Mutating a minibinder against a DUF1330 domain-containing protein

The target is a DUF1330 domain-containing protein from a Gemmatimonadota bacterium.

Target sequence: MAVYKMIRIRVHDRDRCATYTRAASAALARHGGELLYQNERDAATRILVVRFPDAASSWAHQGDPEVQQALSTARGSFTRDIVALEGGP

Starting binder sequence: MKVKKYEGENQLLIIAKNLEELKKIFKKIGREDIYEKVVKEFGGKDESVPALLPVEKKDDKVLIKVAFYDDEGNIKEFIFEISEEEFEKLKKIN

This is the structural model for those sequences.
Amino acid sequence: MAVYKMIRIRVHDRDRCATYTRAASAALARHGGELLYQNERDAATRILVVRFPDAASSWAHQGDPEVQQALSTARGSFTRDIVALEGGP
Amino acid sequence: MKVKKYEGENQLLIIAKNLEELKKIFKKIGREDIYEKVVKEFGGKDESVPALLPVEKKDDKVLIKVAFYDDEGNIKEFIFEISEEEFEKLKKIN
């Protein structure tokens, strides 16, 4: 069952946040994740929709060591709101 | 209008990039009433916020969910029932 995540990132420090977003994006391919939507670039807010083929893949992406290290390094540089929706193609 | 849409057998996911696109989607299936209810309750203050529309046909019901963030960062979710004819119209948008 597919898992869709809508993610809003509110940016406080552009350079440190960009390092995190690059790591998280690179990890998508490793875990079968697909970026379906992102808003046009806004200086302060990014909104993304990603799709995973199942919940396990979503969890593996979240637990990816490179993603976790980047998240730790970027702490305080952004805030992140995530809604996960199960189902859909 | 080119709507981002992902289709399965009994499921559909639509991403409306803003409130204008959301309105056009519901207008095209004859359910502008759903759009009006969502905007009335949500307030419609940030027209640039995308909406996620999962649609699922299960048993003999079709449910459409409208989910998006409000201006305060809280998620807002609305659920409506639509007909099978309306579901087929959603599949054919674009």
């Amino acid at each position: 069952m597919a898992v869709y995540k809508m993610i809003r990132i509110r940016v406080h420090d552009r350079d440190r946040c960009a390092t995190y977003t690059r790591a998280a994006s690179a990890a998508l391919a490793r875990h079968g994740g697909e970026l379906l939507y992102q808003n046009e670039r806004d200086a302060a807010t990014r909104i993304l929709v990603v799709r995973f083929p199942d919940a396990a893949s979503s969890w593996a992406h979240q637990g990816d060591p490179e993603v976790q290290q980047a998240l730790s390094t970027a702490r305080g540089s952004f805030t992140r709101d995530i809604v996960a929706l199960e189902g859909g193609p | 209008m080119k709507v981002k849409k992902y289709e399965g057998e009994n499921q559909l996911l639509i991403i409306a990039k803003n409130l204008e696109e959301l309105k056009k989607i519901f207008k095209k299936i004859g359910r502008e009433d759903i759009y009006e209810k969502v905007v009335k309750e949500f307030g419609g203050k940030d027209e640039s916020v995308p909406a996620l529309l999962p649609v699922e046909k299960k048993d003999d019901k079709v449910l459409i969910k409208v989910a998006f963030y409000d201006d305060e960062g809280n998620i807002k979710e609305f659920i409506f029932e639509i007909s099978e004819e309306e579901f087929e119209k959603l599949k054919k948008i674009n």

All structures and outcomes here are computed, with each variant judged by how a structure prediction model scores its interface and none measured at the bench.

The first variant changes binder Leu13 to Phe, Pro50 to Val and Pro54 to Leu, and scores far above the starting design. The start cannot be placed reliably on the target, but now Phe13, in the second strand, lies against target Tyr4, Leu36, Val49 and Pro89. Val50, in a loop, meets target Met6, Tyr37 and Ile47, while Leu54, in the third strand, meets target Leu85 and Gly87. Added hydrophobic surface and the removal of a proline from a strand may both help. This variant becomes the parent sequence.

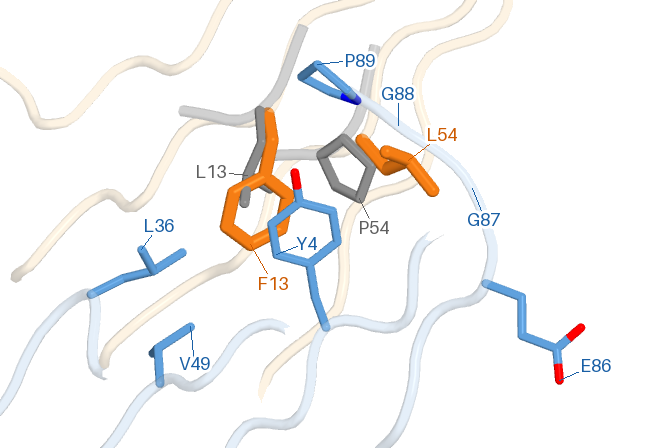
Leu13 to Phe and Pro54 to Leu, with old side chains gray, new ones orange, and target residues including Tyr4, Leu36 and Gly87 blue. In every panel, a dashed line is a polar contact in that particular model; the discussion ignores those that don't recur across predictions.

With binder Leu12 to Lys, Ile15 to Thr and Leu54 to Phe, the modelled interface deteriorates sharply. No dependable placement remains. In the parent, Ile15 covers target Tyr37 and Val49, a patch that the smaller, polar threonine probably suits less well, although any of these strand mutations could be responsible.

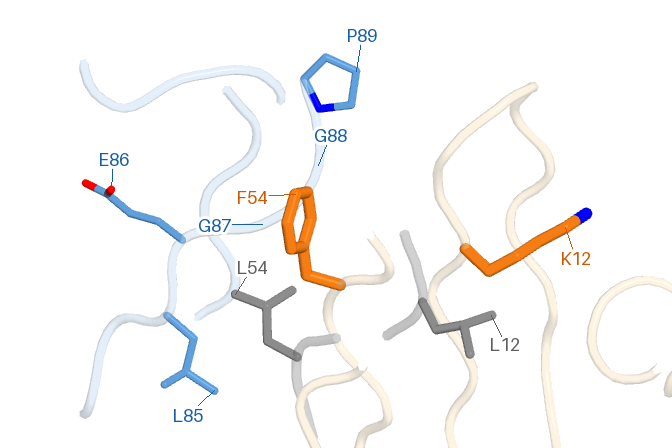
Leu54 to Phe and Leu12 to Lys, with target Leu85 through Pro89.

Binder Lys4 to Glu, Leu54 to Phe and Ala67 to Leu together score far below the parent sequence. Lys4 rested on target Tyr37, whereas Glu4 only grazes target Leu36. Leu67 keeps alanine's contact with target Leu85, but Phe54 finds no stable partner, and binder Phe13, Val50 and Leu52 each lose some packing. The larger side chains may be holding the surfaces apart.

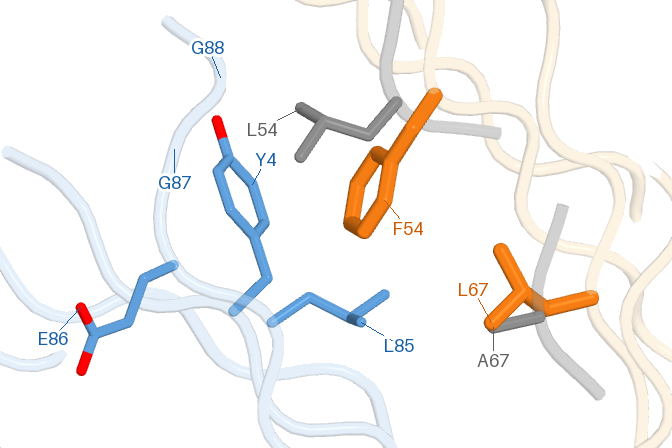
Leu54 to Phe and Ala67 to Leu, near target Tyr4, Leu85 and Gly87.

Changing binder Lys4 to Asp and Ile15 to Trp gives a variant that is far inferior by the score. Asp4 hardly reaches target Tyr37. Trp15 retains target Tyr37 and Val49 and adds Leu36, but binder Phe13 loses target Pro89 and binder Leu54 loses target Gly87. The big ring may gain its contact at the expense of the surrounding fit.

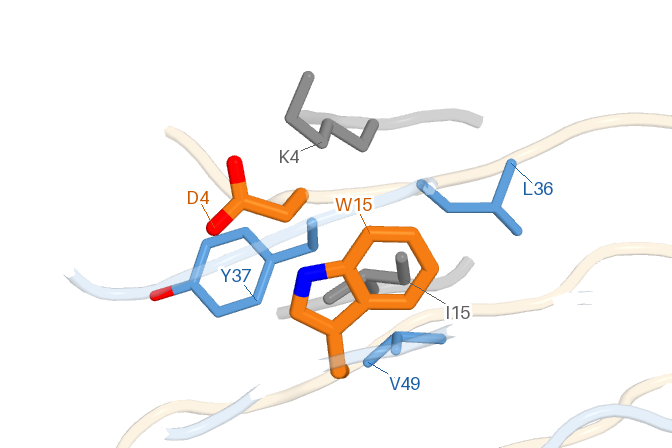
Ile15 to Trp and Lys4 to Asp, beside target Leu36, Tyr37 and Val49.

A variant with binder Leu12 to Ile, Phe13 to Asn and Ile75 to Glu scores far below the parent. The model finds no convincing arrangement of the complex. Polar groups replace both the ring that sat among target Tyr4, Leu36, Val49 and Pro89 and the isoleucine on target Val83, so lost hydrophobic packing is a likely cause.

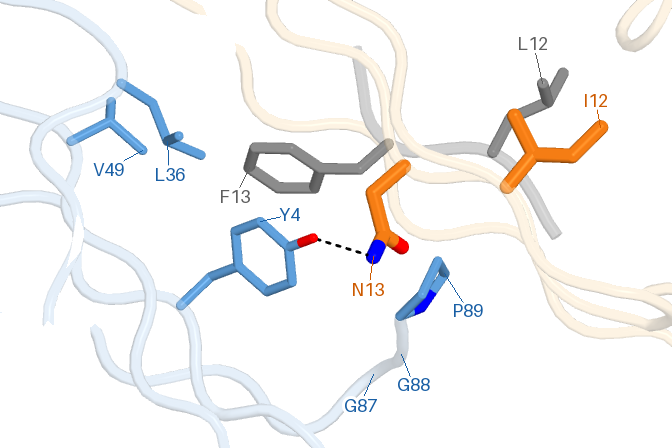
Phe13 to Asn and Leu12 to Ile, with target Tyr4, Leu36, Val49 and Pro89.

The modelled interface deteriorates with binder Lys4 to Arg, Tyr69 to Asp and Glu77 to Lys. Tyr69, in the fourth strand, spread across target Met6, Arg8, Asp81, Ile82 and Val83 and made hydrogen bonds to the target backbone. Asp69 keeps only Arg8, with which it forms a salt bridge. Arg4 still touches target Tyr37, and Lys77 settles on target Val83 and Leu85. The charge pair apparently does not repay the broad contact given up.

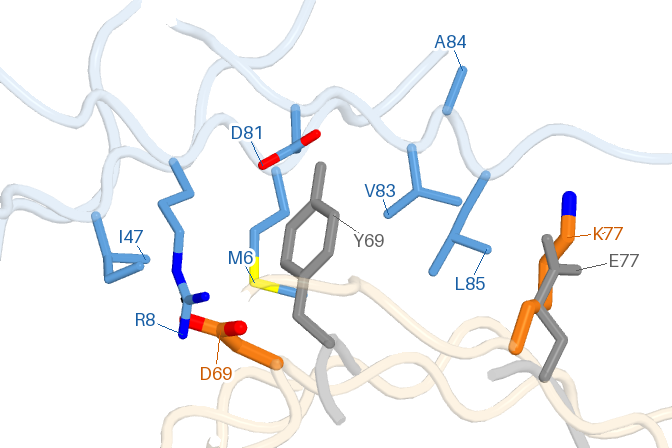
Tyr69 to Asp and Glu77 to Lys, near target Met6, Arg8, Val83 and Leu85.

Binder Phe13 to Asn, Leu54 to Arg and Tyr69 to Phe produce a variant far inferior by the score. Asn13 hydrogen-bonds to target Tyr4 and the Gly87 backbone, and Arg54 to the backbone of target Glu86, but most of the nonpolar packing at both positions disappears. Phe69 covers much the same area as tyrosine without its hydrogen bonds. New polar contacts seem a poor trade on this largely hydrophobic face.

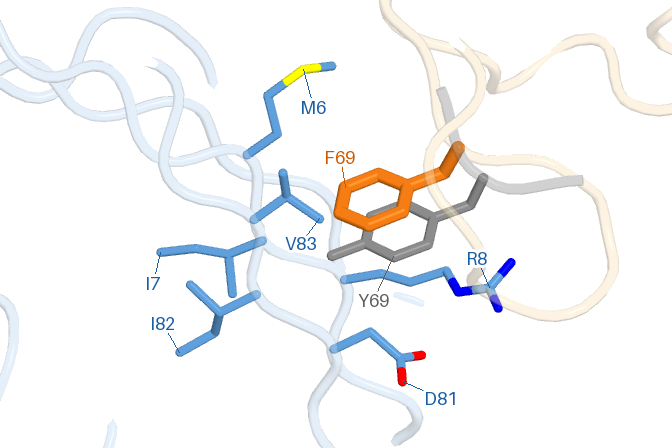
Tyr69 to Phe, among target Met6, Ile7, Arg8, Asp81 and Val83.

Mutating binder Gly8 to Leu and Phe13 to Leu makes the modelled interface deteriorate greatly. Leu13 holds target Tyr4 but misses Leu36, Val49 and Pro89, suggesting that it is too small to span the patch. Leu8 makes no lasting contact, and the loss of glycine may also strain its loop.

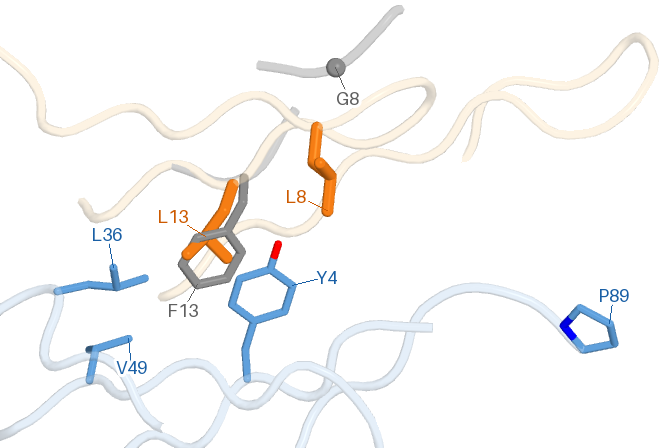
Phe13 to Leu and Gly8 to Leu, facing target Tyr4, Leu36, Val49 and Pro89.

The combination of binder Gly8 to Val, Ala67 to Leu and Tyr69 to Phe scores far below the parent sequence. Its position on the target is too uncertain for contacts to explain the result. A stiffer loop, crowding at target Leu85 and loss of the tyrosine hydroxyl are all possible causes.

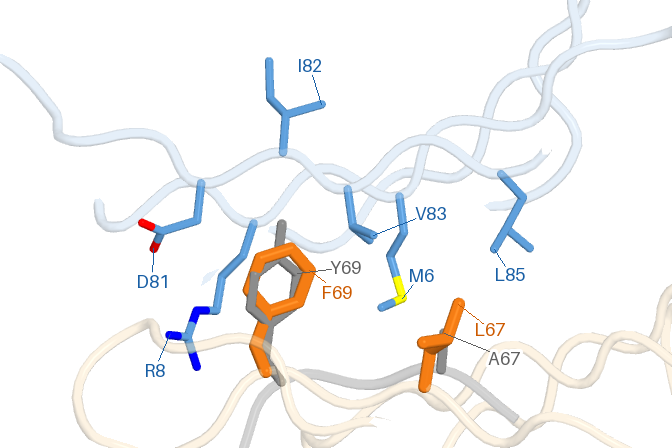
Tyr69 to Phe and Ala67 to Leu, with target Met6, Arg8, Val83 and Leu85.

With binder Gln11 to Ser and Ile93 to Leu, the modelled interface improves. Ser11, in the second strand, touches target Gly88 as glutamine did, and position 93 has no steady contact before or after. Binder Leu54 now also reaches target Gly88, while binder Tyr69 loses its hydrogen bond to the target Met6 backbone. The smaller serine may let the target's tail settle closer, though the contacts offer only a weak explanation. Both mutations enter the parent sequence.

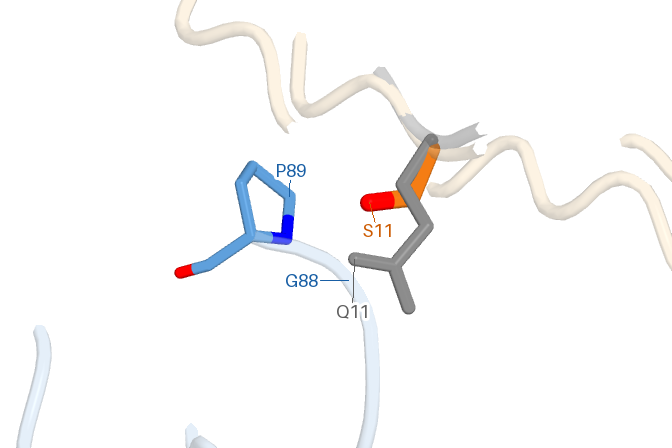
Gln11 to Ser, next to target Gly88 and Pro89.

Binder Phe13 to Leu, Ile15 to Met and Tyr69 to Trp score below this new parent. Leu13 keeps target Tyr4 and Pro89 but gives up Leu36 and Val49, while Met15 preserves isoleucine's partners. Trp69 extends to target Ile7 and Ile47, yet loses target Ile82 and the backbone hydrogen bonds. Reduced coverage at position 13 is again a plausible contributor.

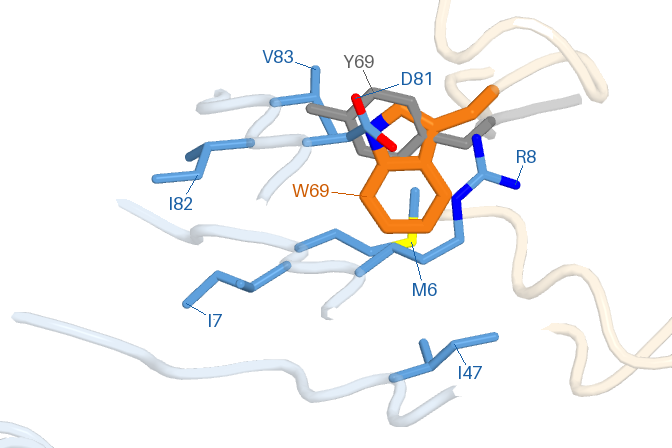
Tyr69 to Trp, among target Met6, Ile7, Arg8, Ile47 and Val83.

A variant carrying binder Ala51 to Val, Tyr69 to Leu and Ile75 to Gln is superior by the score. Leu69 touches the same target residues as tyrosine, without the hydrogen bonds. Gln75, in the fifth strand, now bonds to the backbone of target Ile82 and lies against Ile82 and Val83, so the pair may be sharing tyrosine's nonpolar and polar roles. Val51 has no steady target contact. Elsewhere, binder Tyr6 gains a hydrogen bond to the target Leu36 backbone, and binder Glu77 rests on target Leu85. All three mutations are carried forward.

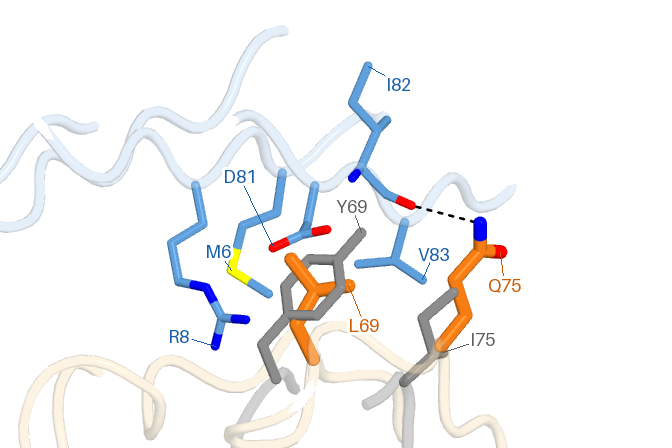
Tyr69 to Leu and Ile75 to Gln, with target Met6, Arg8, Asp81, Ile82 and Val83.

Binder Leu22 to Phe and Phe26 to Leu leave the score essentially unchanged. Both sit in the first helix and engage the target in neither form, which probably explains the tolerance. The parent sequence is retained.

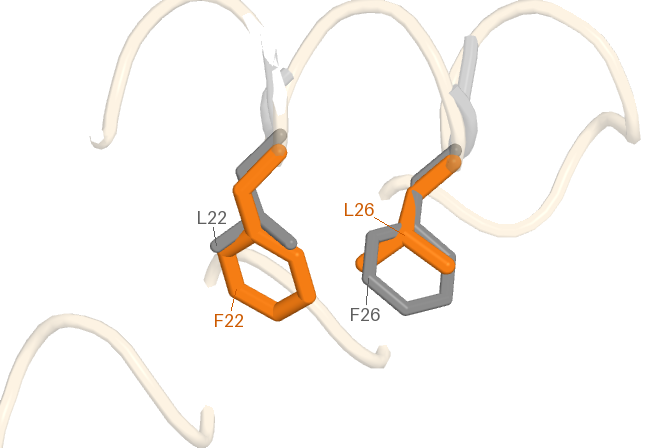
Leu22 to Phe and Phe26 to Leu, with no target residue near enough to draw.

After binder Tyr6 to Leu and Val38 to Met, the modelled interface deteriorates severely. Tyr6, in the first strand, lay against target Leu36 and bonded to its backbone, and Leu6 does neither. Packing on target Val49 and Ile82 also thins, despite new backbone hydrogen bonds to target Arg41. Binder position 38 is in a helix outside the interface, so the tyrosine is the likelier cause, though an indirect effect of methionine remains possible.

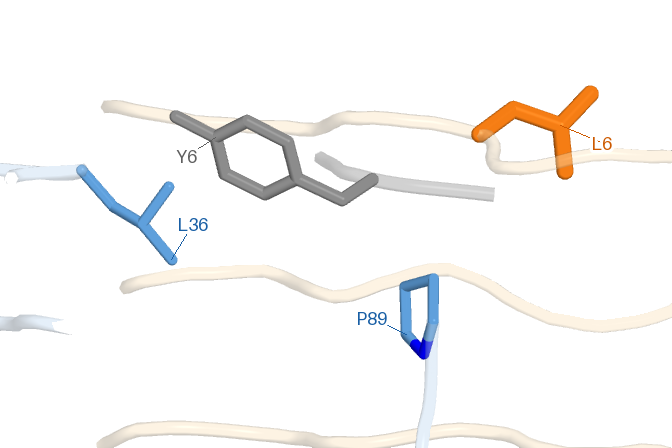
Tyr6 to Leu, beside target Leu36 and Pro89.

The variant with binder Glu7 to Ser and Gly44 to Ser scores about level with the parent. Position 7 only brushes target Pro89 either way, and loop position 44 stays off the interface. Binder Leu54 loses target Tyr4 at no evident cost. Neither mutation is kept.

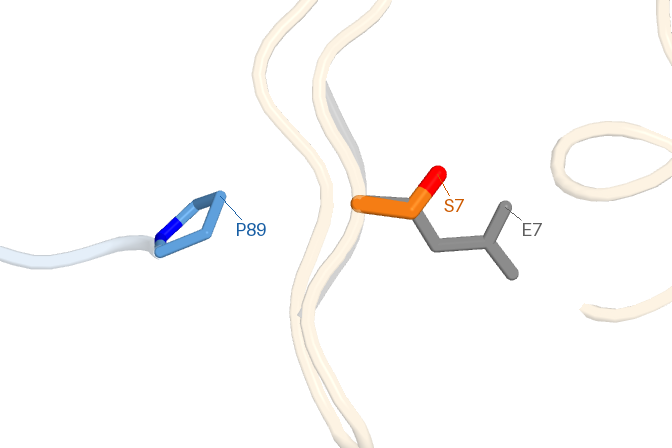
Glu7 to Ser, near target Pro89.

Combining binder Glu7 to Ser, Glu9 to Lys and Glu77 to Ile makes little difference to the score. Ser7 and Lys9 remain peripheral. Ile77 touches target Val83 as well as Leu85, but binder Leu52 loses target Leu85 and binder Leu54 loses target Tyr4, so gains and losses may cancel. The parent stands.

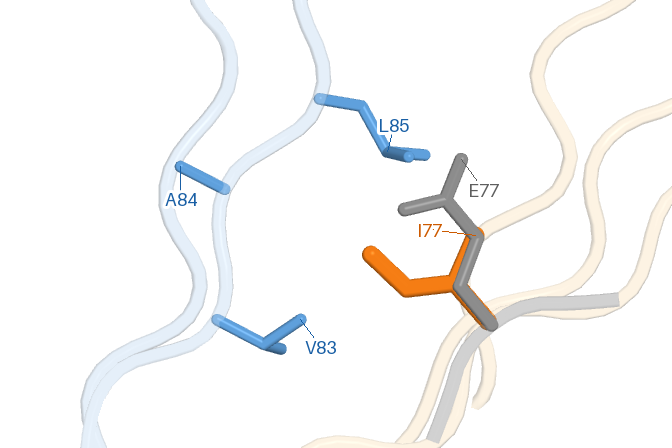
Glu77 to Ile, alongside target Val83, Ala84 and Leu85.

Binder Glu7 to Asp, Glu56 to Gln and Gly73 to Ser give a variant inferior by the score. Glu56, in the third strand, lay along target Gly87 and Gly88 and bonded to the Gly88 backbone. Gln56 loses that hold, and binder Leu54 also leaves Gly88. Asp7 stays marginal, while Ser73 gains hydrogen bonds to target Arg8 and Asp81. Loosening the target's tail appears to outweigh those additions.

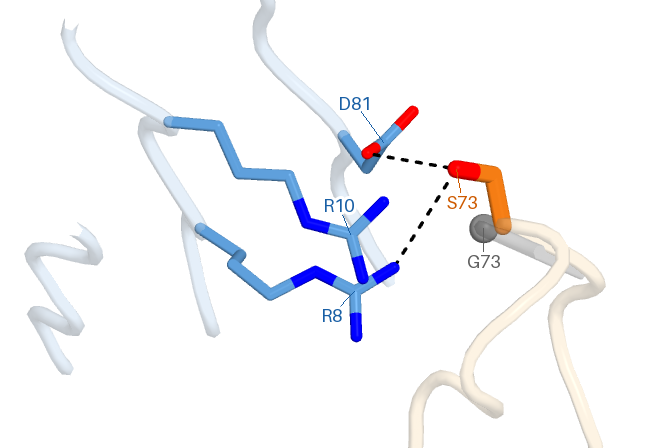
Gly73 to Ser, with target Arg8, Arg10 and Asp81.

With binder Glu7 to Tyr and Leu54 to Tyr, the variant scores far below the parent. Tyr7 finds no stable partner. Tyr54 adds a hydrogen bond to the target Gly88 backbone but loses target Tyr4. Binder Ser11 and Phe13 slip off the target's tail, and binder Tyr6 loses its hydrogen bond to target Leu36. As with phenylalanine, a ring at position 54 may disturb the neighboring fit.

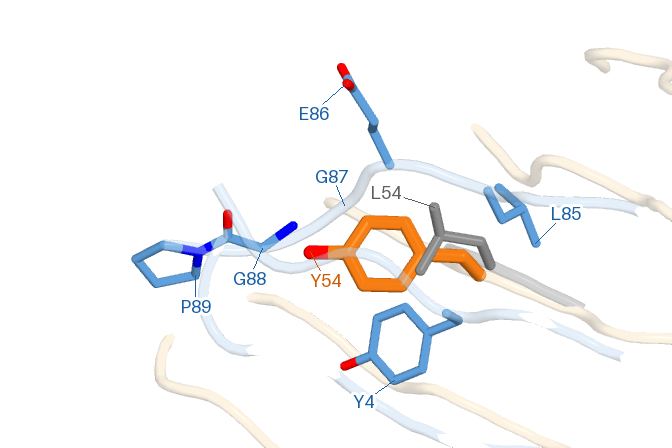
Leu54 to Tyr, near target Tyr4 and Leu85 through Pro89.

Binder Glu7 to Ser, Asp60 to Gly and Ile79 to Thr score about the same as the parent sequence. Ser7 just skims target Pro89, and the other positions make no steady target contact before or after. These mutations are not adopted.

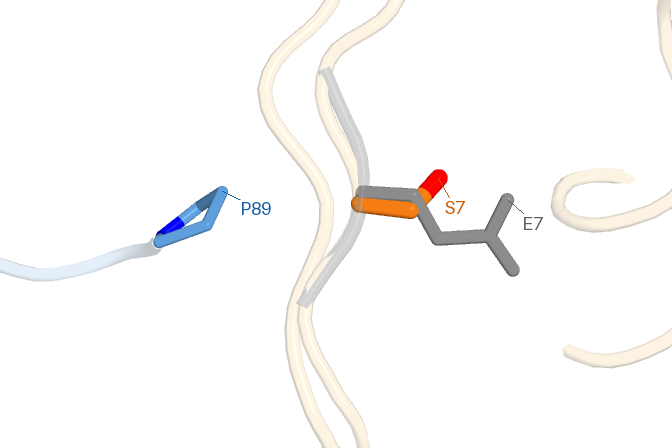
Glu7 to Ser, shown with target Pro89.

The best design overall carries Gln11 to Ser, Leu13 to Phe, Pro50 to Val, Ala51 to Val, Pro54 to Leu, Tyr69 to Leu, Ile75 to Gln and Ile93 to Leu. It scores far above the start, and its interface is predicted with confidence.

Final binder sequence: MKVKKYEGENSLFIIAKNLEELKKIFKKIGREDIYEKVVKEFGGKDESVVVLLLVEKKDDKVLIKVAFLDDEGNQKEFIFEISEEEFEKLKKLN

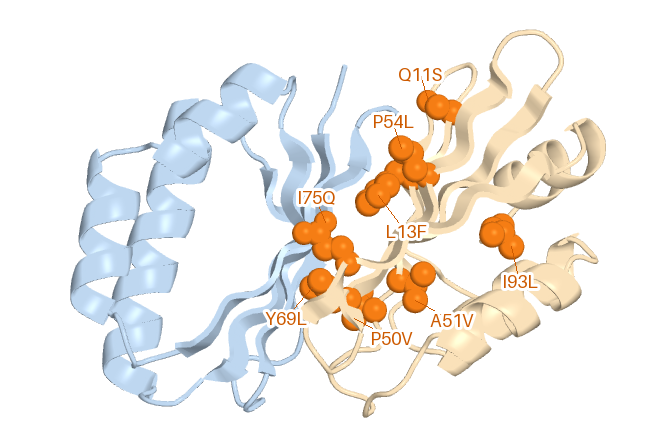
The final complex, with the target pale blue, the binder pale orange and side chains that differ from the start as orange spheres.

The predictions favor a binder that covers the target's hydrophobic strands with closely fitted nonpolar side chains. Binder Phe13 spans target Tyr4, Leu36, Val49 and Pro89, with binder Ile15 beside it on target Tyr37 and Val49. Aliphatic binder residues Val50, Leu52 and Leu54, with the small Ala67, cover target Met6, Ile47 and Leu85. Binder Leu69 paired with Gln75 suits the region around target Ile82 and Val83.

At the edges, the favored design makes hydrogen bonds to the target backbone, from binder Tyr6 to Leu36, from binder Glu56 to Gly88 and from binder Gln75 to Ile82. It also sets a small Ser11 against the target's tail and forms a salt bridge from binder Asp71 to target Arg10.

Because mutations always came in groups, preferences at single positions are inferences. On the binder, the predictions disfavor smaller or polar residues at 13, aromatic rings or arginine at 54, threonine or tryptophan at 15, acidic residues at 4, added bulk at 8 or 67, and the loss of Tyr6 or Glu56. More generally, they disfavor gaining a hydrogen bond or salt bridge at the cost of broad hydrophobic packing.